The target was an anti-sigma factor antagonist from Succinatimonas.

Target sequence: MKITPENFEKYTILTVEGRVDATTAETFYTQTAEFLEKDNKPLLLDFSNLEYISSAGLRSVLKIAKNCQTKHLFFACFALQKPVADVFKFSGFNTIIKIFADKDSAIASLTC

Starting antibody Fv, numbered sequentially along each chain: VH: EVQLVQSGAEVKKPGESLKISCKGSGYTFTDSFLHWVRQAPGQRLEWMGSIIPEYGVAAYNQKFKDRFVFSLDTSVSTAYLQISSLKAEDTAVYYCARDYDDYFDYWGQGTTVTVSS VL: DIQMTQSPSSVSASVGDRVTITCSASQGFSFELNWYQQKPGKAPKLLIYHTSKLQSGVPSRFSGSGSGTDFTLTISSLQPEDFATYYCQYNPAPFATFGGGTKLEIK

Here is the predicted structure of the unmutated complex.
């Protein structure tokens, strides 16, 4: 699992690659939380290279979403591959977490 | 030790309701998904659905979305399965199971439900 | 929806035999496959998780393998305590799907 940050003036994009499961979920949460504490900006997760997310990984995403909600920061995920998108859809996570088809639509939503 | 302890056996008549409990201990209850699994006498395991304890968000197998309700009380680390308008075909053993990382590592002992006239 | 086809539905074997049980998925998406053992009147017990990883306390005669759509559980030398029903499971949280089960009986 690899996280690559892109820090913009009004938001941060984190690109997540590989798998988020019980072996990687703590690292994923910790690194993401550090960006939130440091920059205190809207956070977008680029899942275009996320191959797999387990129940442990889903719970880490929920922790991040709650952290953002507490800070009144926008949070969204985008560009989910179909297997991961199906997990989010059927879990009902798409009713708690904003999911966008692509980067441009996620960024456009920041102005709403 | 991680444990899931379920409520005792139930004998009911058609049309009644029941509520099965599943109490977790030995782990942080909100750290795992919880699943419900049914097994009718002599039959295969049948996945009913799951619930995320921290958020109370449930996903149901389409077959069970009408009369079966998952709920929880995180203050006592307990999940519930409520079945309304019981039918004879609801006779089964009902299991709860903890989903740690896309596998069920701990199971409740099962609750035997008998629905008969 | 992904369907899991487990075969055989039953098998008769003797102590010491090598037994292989298969589980096939209708589609080959990225997923993890698990195997459970169930003895009569008992809750299922996890044997193999994430396709090939042995759960703590499970004897090394159990092994799992596979990828894509086809997965196997192997018992290298059957013991008396291994007579049970075995289930495969595809579990992309929040859902799970069980195979139909394989009943392993003494010959």
């Amino acid at each position: 699992m690899k996280i690559t940050p892109e820090n913009f003036e009004k938001y941060t994009i984190l690109t997540v690659e590989g798998r988020v499961d019980a072996t990687t979920a703590e690292t994923f949460y910790t690194q993401t939380a550090e960006f939130l504490e440091k920059d205190n900006k809207p956070l977008l997760l680029d899942f275009s290279n996320l191959e797999y997310i387990s129940s442990a990984g889903l719970r880490s995403v929920l922790k991040i979403a709650k952290n953002c909600q507490t800070k009144h920061l926008f949070f969204a995920c985008f560009a989910l591959q179909k297997p991961v998108a199906d997990v989010f859809k059927f879990s009902g996570f798409n009713t708690i977490i904003k999911i966008f088809a692509d980067k441009d639509s996620a960024i456009a939503s920041l102005t709403c | 030790e991680v444990q899931l302890v379920q409520s005792g056996a139930e004998v009911k008549k058609p049309g009644e309701s029941l509520k099965i409990s599943c109490k977790g201990s030995g782990y942080t209850f909100t750290d795992s998904f919880l699943h419900w699994v049914r097994q009718a006498p002599g039959q295969r395991l049948e996945w009913m659905g799951s619930i995320i304890p921290e958020y109370g968000v449930a996903a149901y197998n389409q077959k069970f979305k009408d009369r079966f309700v998952f709920s929880l009380d995180t203050s006592v680390s307990t999940a519930y399965l409520q079945i309304s308008s019981l039918k004879a075909e609801d006779t089964a053993v009902y299991y709860c199971a903890r989903d740690y990382d896309d596998y069920f590592d701990y199971w409740g002992q099962g609750t035997t439900v008998t629905v008969s006239s | 929806d992904i369907q899991m086809t487990q075969s055989p539905s039953s098998v008769s074997a003797s102590v010491g035999d090598r037994v292989t049980i298969t589980c096939s998925a209708s589609q080959g998406f990225s997923f993890e496959l698990n195997w459970y053992q169930q003895k009569p009147g008992k809750a299922p017990k996890l044997l193999i998780y994430h396709t090939s990883k042995l759960q703590s306390g499970v004897p090394s005669r159990f092994s799992g393998s596979g990828s894509g759509t086809d997965f196997t559980l192997t018992i290298s030398s059957l013991q008396p305590e291994d007579f049970a029903t075995y289930y495969c499971q595809y579990n992309p949280a929040p859902f799970a799907t069980f195979g139909g089960g394989t009943k392993l009986e003494i010959k």

All structures and binding outcomes here were computed, and none was measured.

## Trial 1: CDR-H1

Mutating heavy-chain Thr30 to Tyr and Phe33 to Glu was predicted to diminish binding sharply. Thr30 had only grazed the target's Arg59, whereas Phe33 had rested against Ser55, Leu58, Arg59 and Phe93. The variant could not be placed reliably, so its contacts were unknown, but a charged glutamate would probably suit that largely hydrophobic patch poorly. The starting antibody remained the working design.

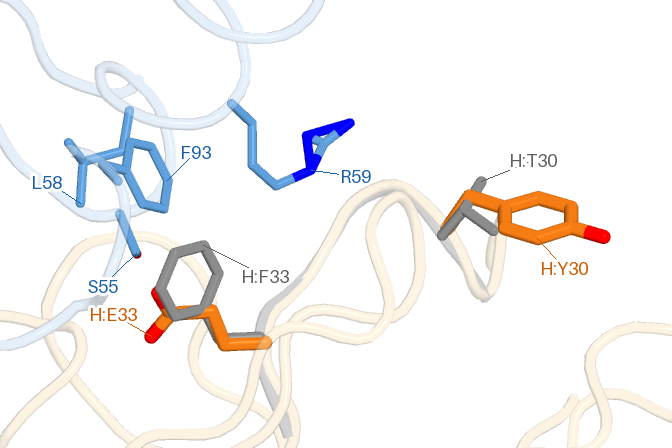
Heavy-chain Phe33 to Glu and Thr30 to Tyr, overlaid on the earlier pose, with old side chains gray, new ones orange and target Ser55, Leu58, Arg59 and Phe93 blue. Each close-up shows one of several predicted models, with close polar atoms joined by dashes; the discussion ignores those that don't recur across predictions.

## Trial 2: Polar contacts

Heavy-chain Ser32 to Tyr, Tyr55 to Phe and Asp99 to Ser, with light-chain Glu32 to Ile, ranked about the same and were not kept. Heavy-chain Tyr32 found no lasting contact. Phe55 lost a hydrogen bond to the target's Leu62 backbone but lay against Leu62 and Ile96. Ser99 gave up a hydrogen bond to target Ser55, and light-chain Ile32 a salt bridge to Arg19. These polar links were apparently dispensable, or offset by new packing.

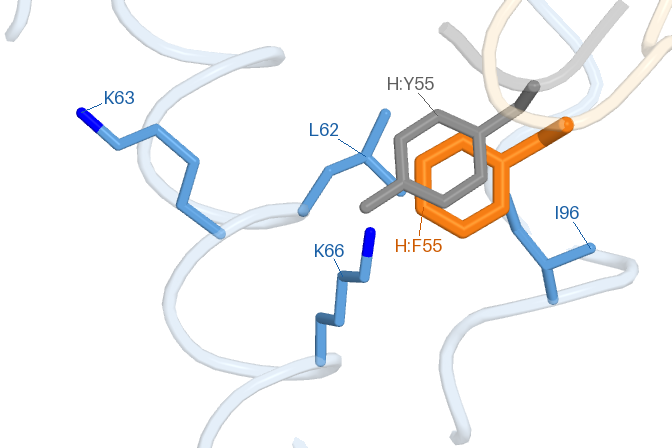
Heavy-chain Tyr55 to Phe, near target Leu62, Lys63, Lys66 and Ile96.

## Trial 3: CDR-L3

Light-chain Ala96 to Tyr was predicted to boost binding greatly, and entered the working design. Neither side chain held a contact with the target. Elsewhere, heavy-chain Phe33 gained contact with target Leu62, Val57 with Gly92, and Ala59 with Ser91, while some CDR-H3 and CDR-L3 contacts lapsed. The larger ring may have acted indirectly, by changing how the loops sat.

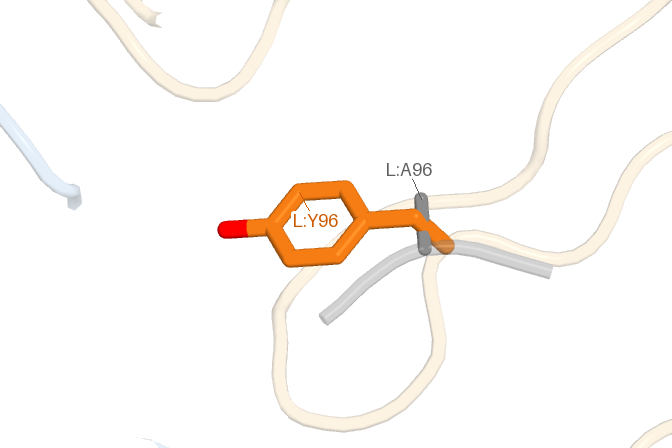
Light-chain Ala96 to Tyr, with no target residue close enough to draw.

## Trial 4: Nonpolar side chains

Heavy-chain Phe33 to Val, Ile52 to Asp and Val57 to Ala, plus light-chain Pro92 to Lys, ranked far worse and were dropped. The pose shifted, and Val33 merely brushed target Arg59. In CDR-H2, Asp52 exchanged contact with Ile96 for a salt bridge to Arg59, and Ala57 lost Gly92 and Ile96. Light-chain Lys92 drew back from target Tyr52. The salt bridge seemingly could not repay so much lost hydrophobic contact.

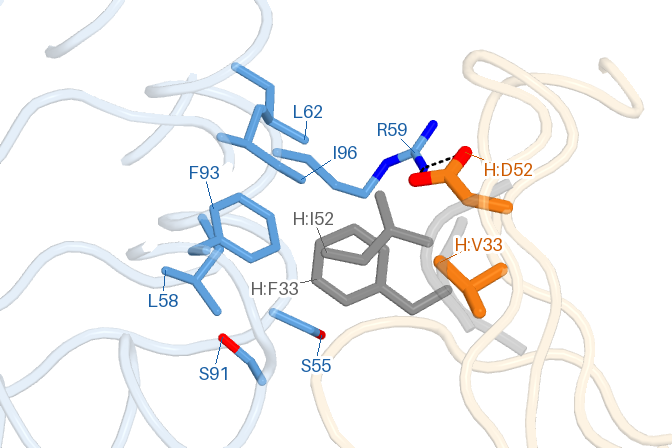
Heavy-chain Phe33 to Val and Ile52 to Asp, with target Leu58, Arg59, Leu62, Phe93 and Ile96.

## Trial 5: CDR-H2, CDR-H3 and CDR-L3

Binding was predicted to diminish with heavy-chain Tyr55 to Lys, Tyr100 to Leu and Asp101 to His, plus light-chain Ala93 to Phe. Lys55 left the target's Leu62 and Ile96, while Leu100 kept a backbone hydrogen bond to Arg59. His101 removed a like-charge pairing with Asp21 but lost hydrogen bonds to Ala22 and Ser54, which heavy-chain Asp102 took over in a shifted pose. Light-chain Phe93 spread from Val87 onto Ser54, Ser55, Leu58 and Ser91, apparently without making up the losses. None was retained.

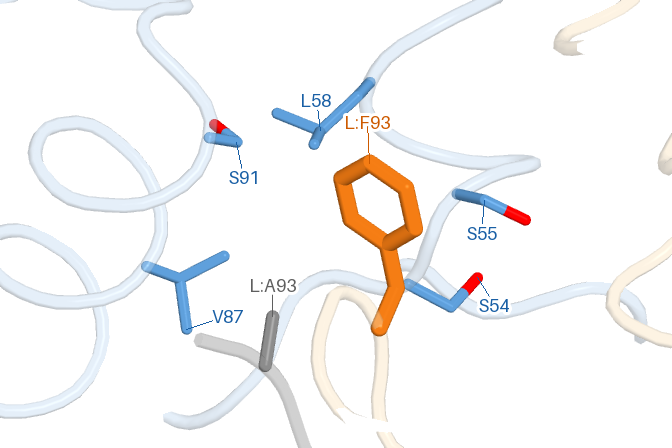
Light-chain Ala93 to Phe, among target Ser54, Ser55, Leu58, Val87 and Ser91.

## Trial 6: Heavy-chain positions 52 and 102

Heavy-chain Ile52 to Phe and Asp102 to Tyr ranked far worse and were discarded. Phe52 met target Arg59 and Leu62 instead of Ile96, and heavy-chain Phe33 lost those same partners, suggesting crowding. In CDR-H3, Tyr102 reached the Ile53 backbone but lacked the aspartate's side-chain hydrogen bonds to Tyr52 and Ser55. A compact carboxylate probably fitted these hydroxyl groups better.

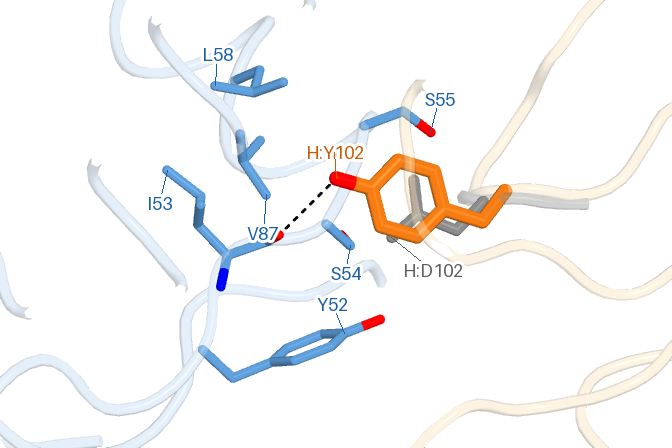
Heavy-chain Asp102 to Tyr, beside target Tyr52, Ile53, Ser54 and Ser55.

## Trial 7: CDR-H1 and CDR-L1

Together, heavy-chain Ser32 to Tyr and light-chain Phe29 to Lys were predicted to boost binding, and both were carried forward. Tyr32 leaned against target Arg59, which serine had scarcely reached, while light-chain position 29 stayed out of contact. Aromatic rings pair well with arginine, but this tyrosine had made no such contact in trial 2, and neither mutation was tested alone.

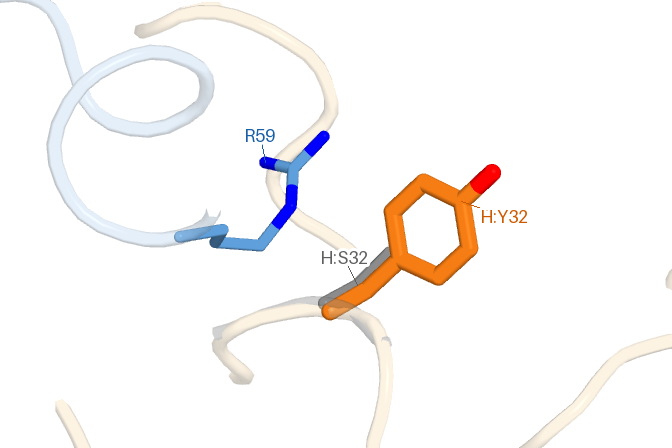
Heavy-chain Ser32 to Tyr, next to target Arg59.

## Trial 8: Prolines and nearby loops

Heavy-chain Pro53 to Val, with light-chain Ser30 to Tyr, Pro94 to Ala and Phe95 to Ile, ranked better and became part of the working design. Val53 and Tyr30, like their predecessors, made no stable target contact. In CDR-L3, Ala94 moved from target Phe90 to Ser91, Ile95 stayed against Phe90, and Ala93 traded Val87 for Asp86. Removing prolines may have let the loops settle, though the contacts gave no clear explanation.

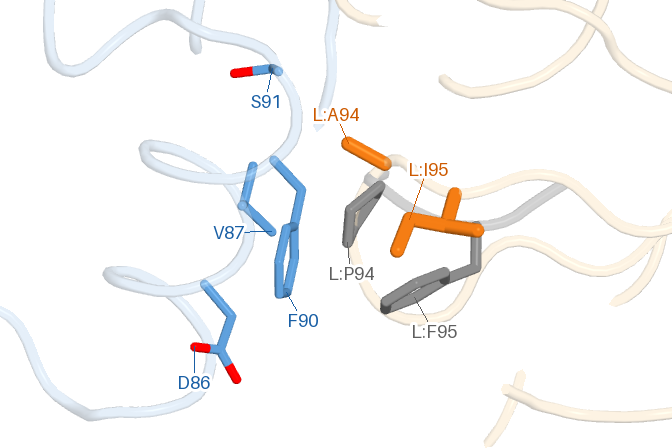
Light-chain Pro94 to Ala and Phe95 to Ile, near target Asp86, Val87, Phe90 and Ser91.

## Trial 9: CDR-H3 and CDR-L3

Predicted binding was essentially unchanged by heavy-chain Tyr100 to Leu and light-chain Ile95 to Arg, so neither was adopted. Position 100 still bonded to target Arg59 through its backbone, which needs no particular side chain. Arg95 lay against Phe90 as isoleucine had, perhaps using its long aliphatic stem.

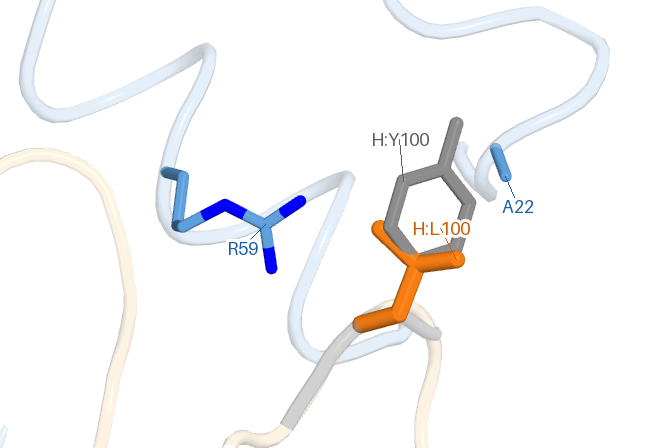
Heavy-chain Tyr100 to Leu, with target Ala22 and Arg59.

## Trial 10: CDR-H1, CDR-H2 and CDR-L3

Heavy-chain Phe33 to Leu, Ile52 to Asn and Ala59 to Pro, with light-chain Ala93 to Met, were predicted to diminish binding steeply and were rejected. Leu33 lost the ring's contacts with target Leu58, Arg59 and Leu62, and polar Asn52 only skimmed Phe93 and Ile96. Pro59 added contact with Phe90, while light-chain Met93 lost it. Poorer coverage of the hydrophobic patch was the likeliest cause.

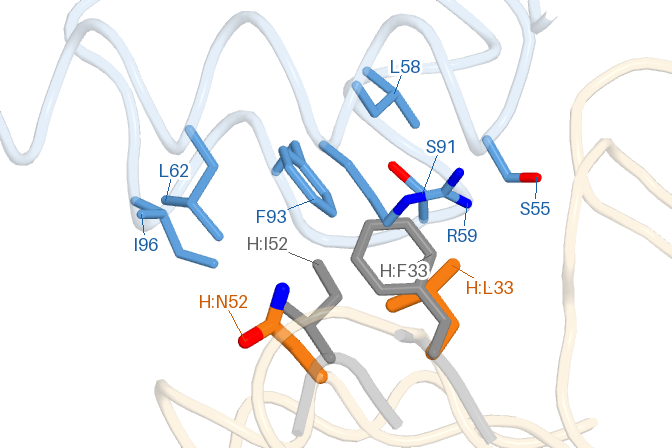
Heavy-chain Ile52 to Asn and Phe33 to Leu, facing target Leu58, Arg59, Leu62, Phe93 and Ile96.

## Trial 11: Charged side chains

A variant with heavy-chain Tyr32 to Glu and Tyr55 to Phe, and light-chain Ala93 to Arg and Ala94 to Arg, ranked worse and was set aside. Glu32 formed a salt bridge with target Arg59, as did Arg93 with Asp86, while Phe55 kept its contacts. Arg94 hydrogen-bonded to Ser55 but lay against nonpolar Leu58 and Val87. Stripping water from these charges may have cost more than the new bonds returned.

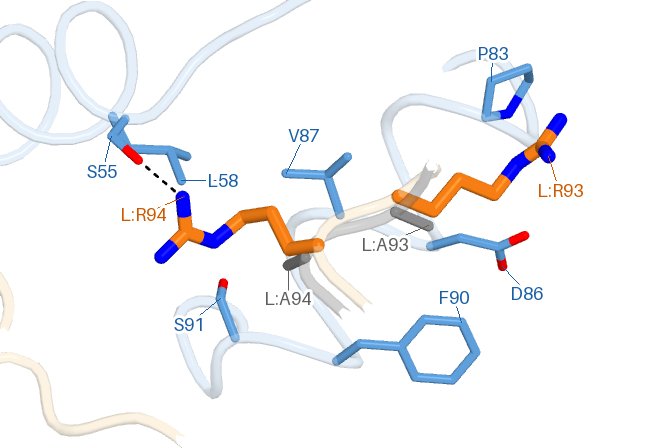
Light-chain Ala93 to Arg and Ala94 to Arg, with target Ser55, Leu58, Asp86, Val87 and Phe90.

## Trial 12: Heavy-chain position 32

Heavy-chain Tyr32 to His ranked level with the working design, which kept its tyrosine. Histidine made only glancing contact with target Arg59, while heavy-chain Asp101 gained a hydrogen bond to the Ala56 backbone. Close packing at position 32 therefore seemed optional.

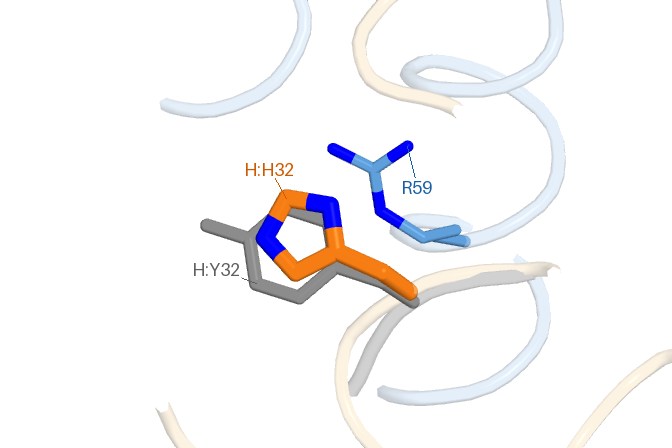
Heavy-chain Tyr32 to His, beside target Arg59.

## Trial 13: Heavy-chain positions 33 and 102

Heavy-chain Phe33 to Leu and Asp102 to Gly ranked far worse and went no further. The pose moved, and Leu33 met target Phe93 instead of Ser55, Leu58, Arg59 and Leu62. Lacking a side chain, Gly102 kept only a backbone hydrogen bond to Ser55. Either loss could have been responsible.

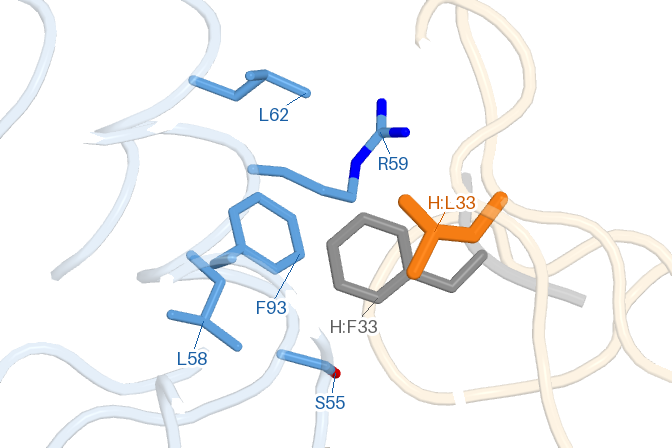
Heavy-chain Phe33 to Leu, with target Ser55, Leu58, Arg59, Leu62 and Phe93.

## Trial 14: Light-chain position 93

Light-chain Ala93 to Phe left predicted binding about the same and was not taken up. The ring kept alanine's contacts with target Asp86 and Phe90 and added Pro83. This position evidently had room for bulk but gained little from it.

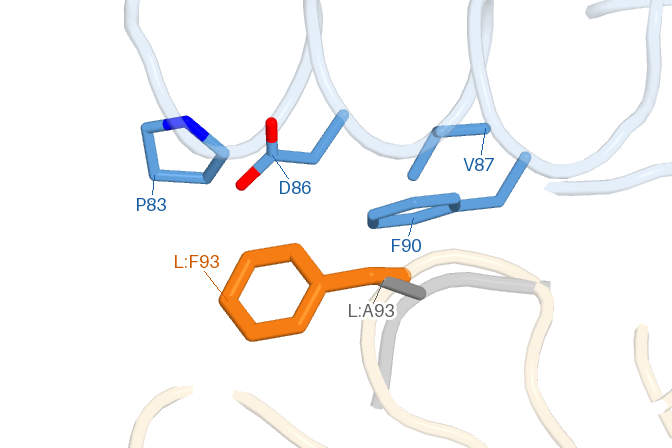
Light-chain Ala93 to Phe, near target Pro83, Asp86, Val87 and Phe90.

## Trial 15: Heavy-chain positions 55 and 101

Heavy-chain Tyr55 to Phe and Asp101 to Phe were predicted to diminish binding greatly, and were not kept. Phe55 preserved contact with target Leu62 and Ile96. Phe101 still touched Ala22 and Ala56 but could not hydrogen-bond to the Ala22 backbone or Ser54, and heavy-chain Asp102 lost its bond to Tyr52. Since Phe55 had appeared in the neutral trial 2, position 101 was the likelier cause.

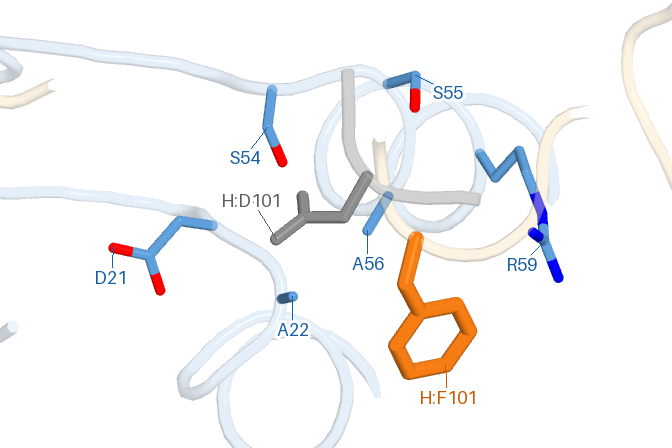
Heavy-chain Asp101 to Phe, with target Asp21, Ala22, Ser54, Ser55, Ala56 and Arg59.

## What the predictions favor

The best design, from trial 8, ranked far better than the start and had a confidently predicted interface. It carried heavy-chain Ser32 to Tyr and Pro53 to Val, and light-chain Phe29 to Lys, Ser30 to Tyr, Pro94 to Ala, Phe95 to Ile and Ala96 to Tyr.

Final sequence: VH: EVQLVQSGAEVKKPGESLKISCKGSGYTFTDYFLHWVRQAPGQRLEWMGSIIVEYGVAAYNQKFKDRFVFSLDTSVSTAYLQISSLKAEDTAVYYCARDYDDYFDYWGQGTTVTVSS VL: DIQMTQSPSSVSASVGDRVTITCSASQGKYFELNWYQQKPGKAPKLLIYHTSKLQSGVPSRFSGSGSGTDFTLTISSLQPEDFATYYCQYNPAAIYTFGGGTKLEIK

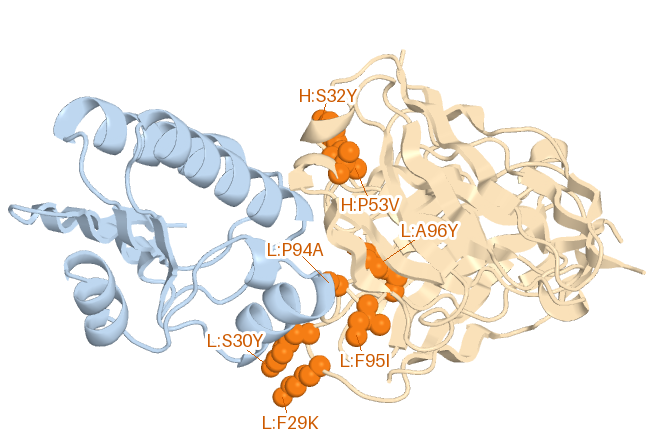
The final complex, with the target pale blue, the binder pale orange and side chains that differ from the start as orange spheres.

The predictions favor hydrophobic cover for the target's helical Leu58, Leu62, Phe93 and Ile96, supplied by heavy-chain Phe33, branched Ile52 and Val57, and an aromatic ring at 55. For the target's Ala22 backbone, Tyr52, Ser54 and Ser55, they favor compact hydrogen-bonding side chains, namely heavy-chain Asp101 and Asp102. These preferences are inferred from combined mutations. Light-chain Tyr96 alone brought a large predicted gain, despite lying away from the target.

Heavy-chain positions 32 and 100 and light-chain positions 93 and 95 appear more tolerant. The changes to avoid are shrinking Phe33, making position 52 polar or bulkier, replacing Asp101 or Asp102, and trading hydrophobic contact for salt bridges.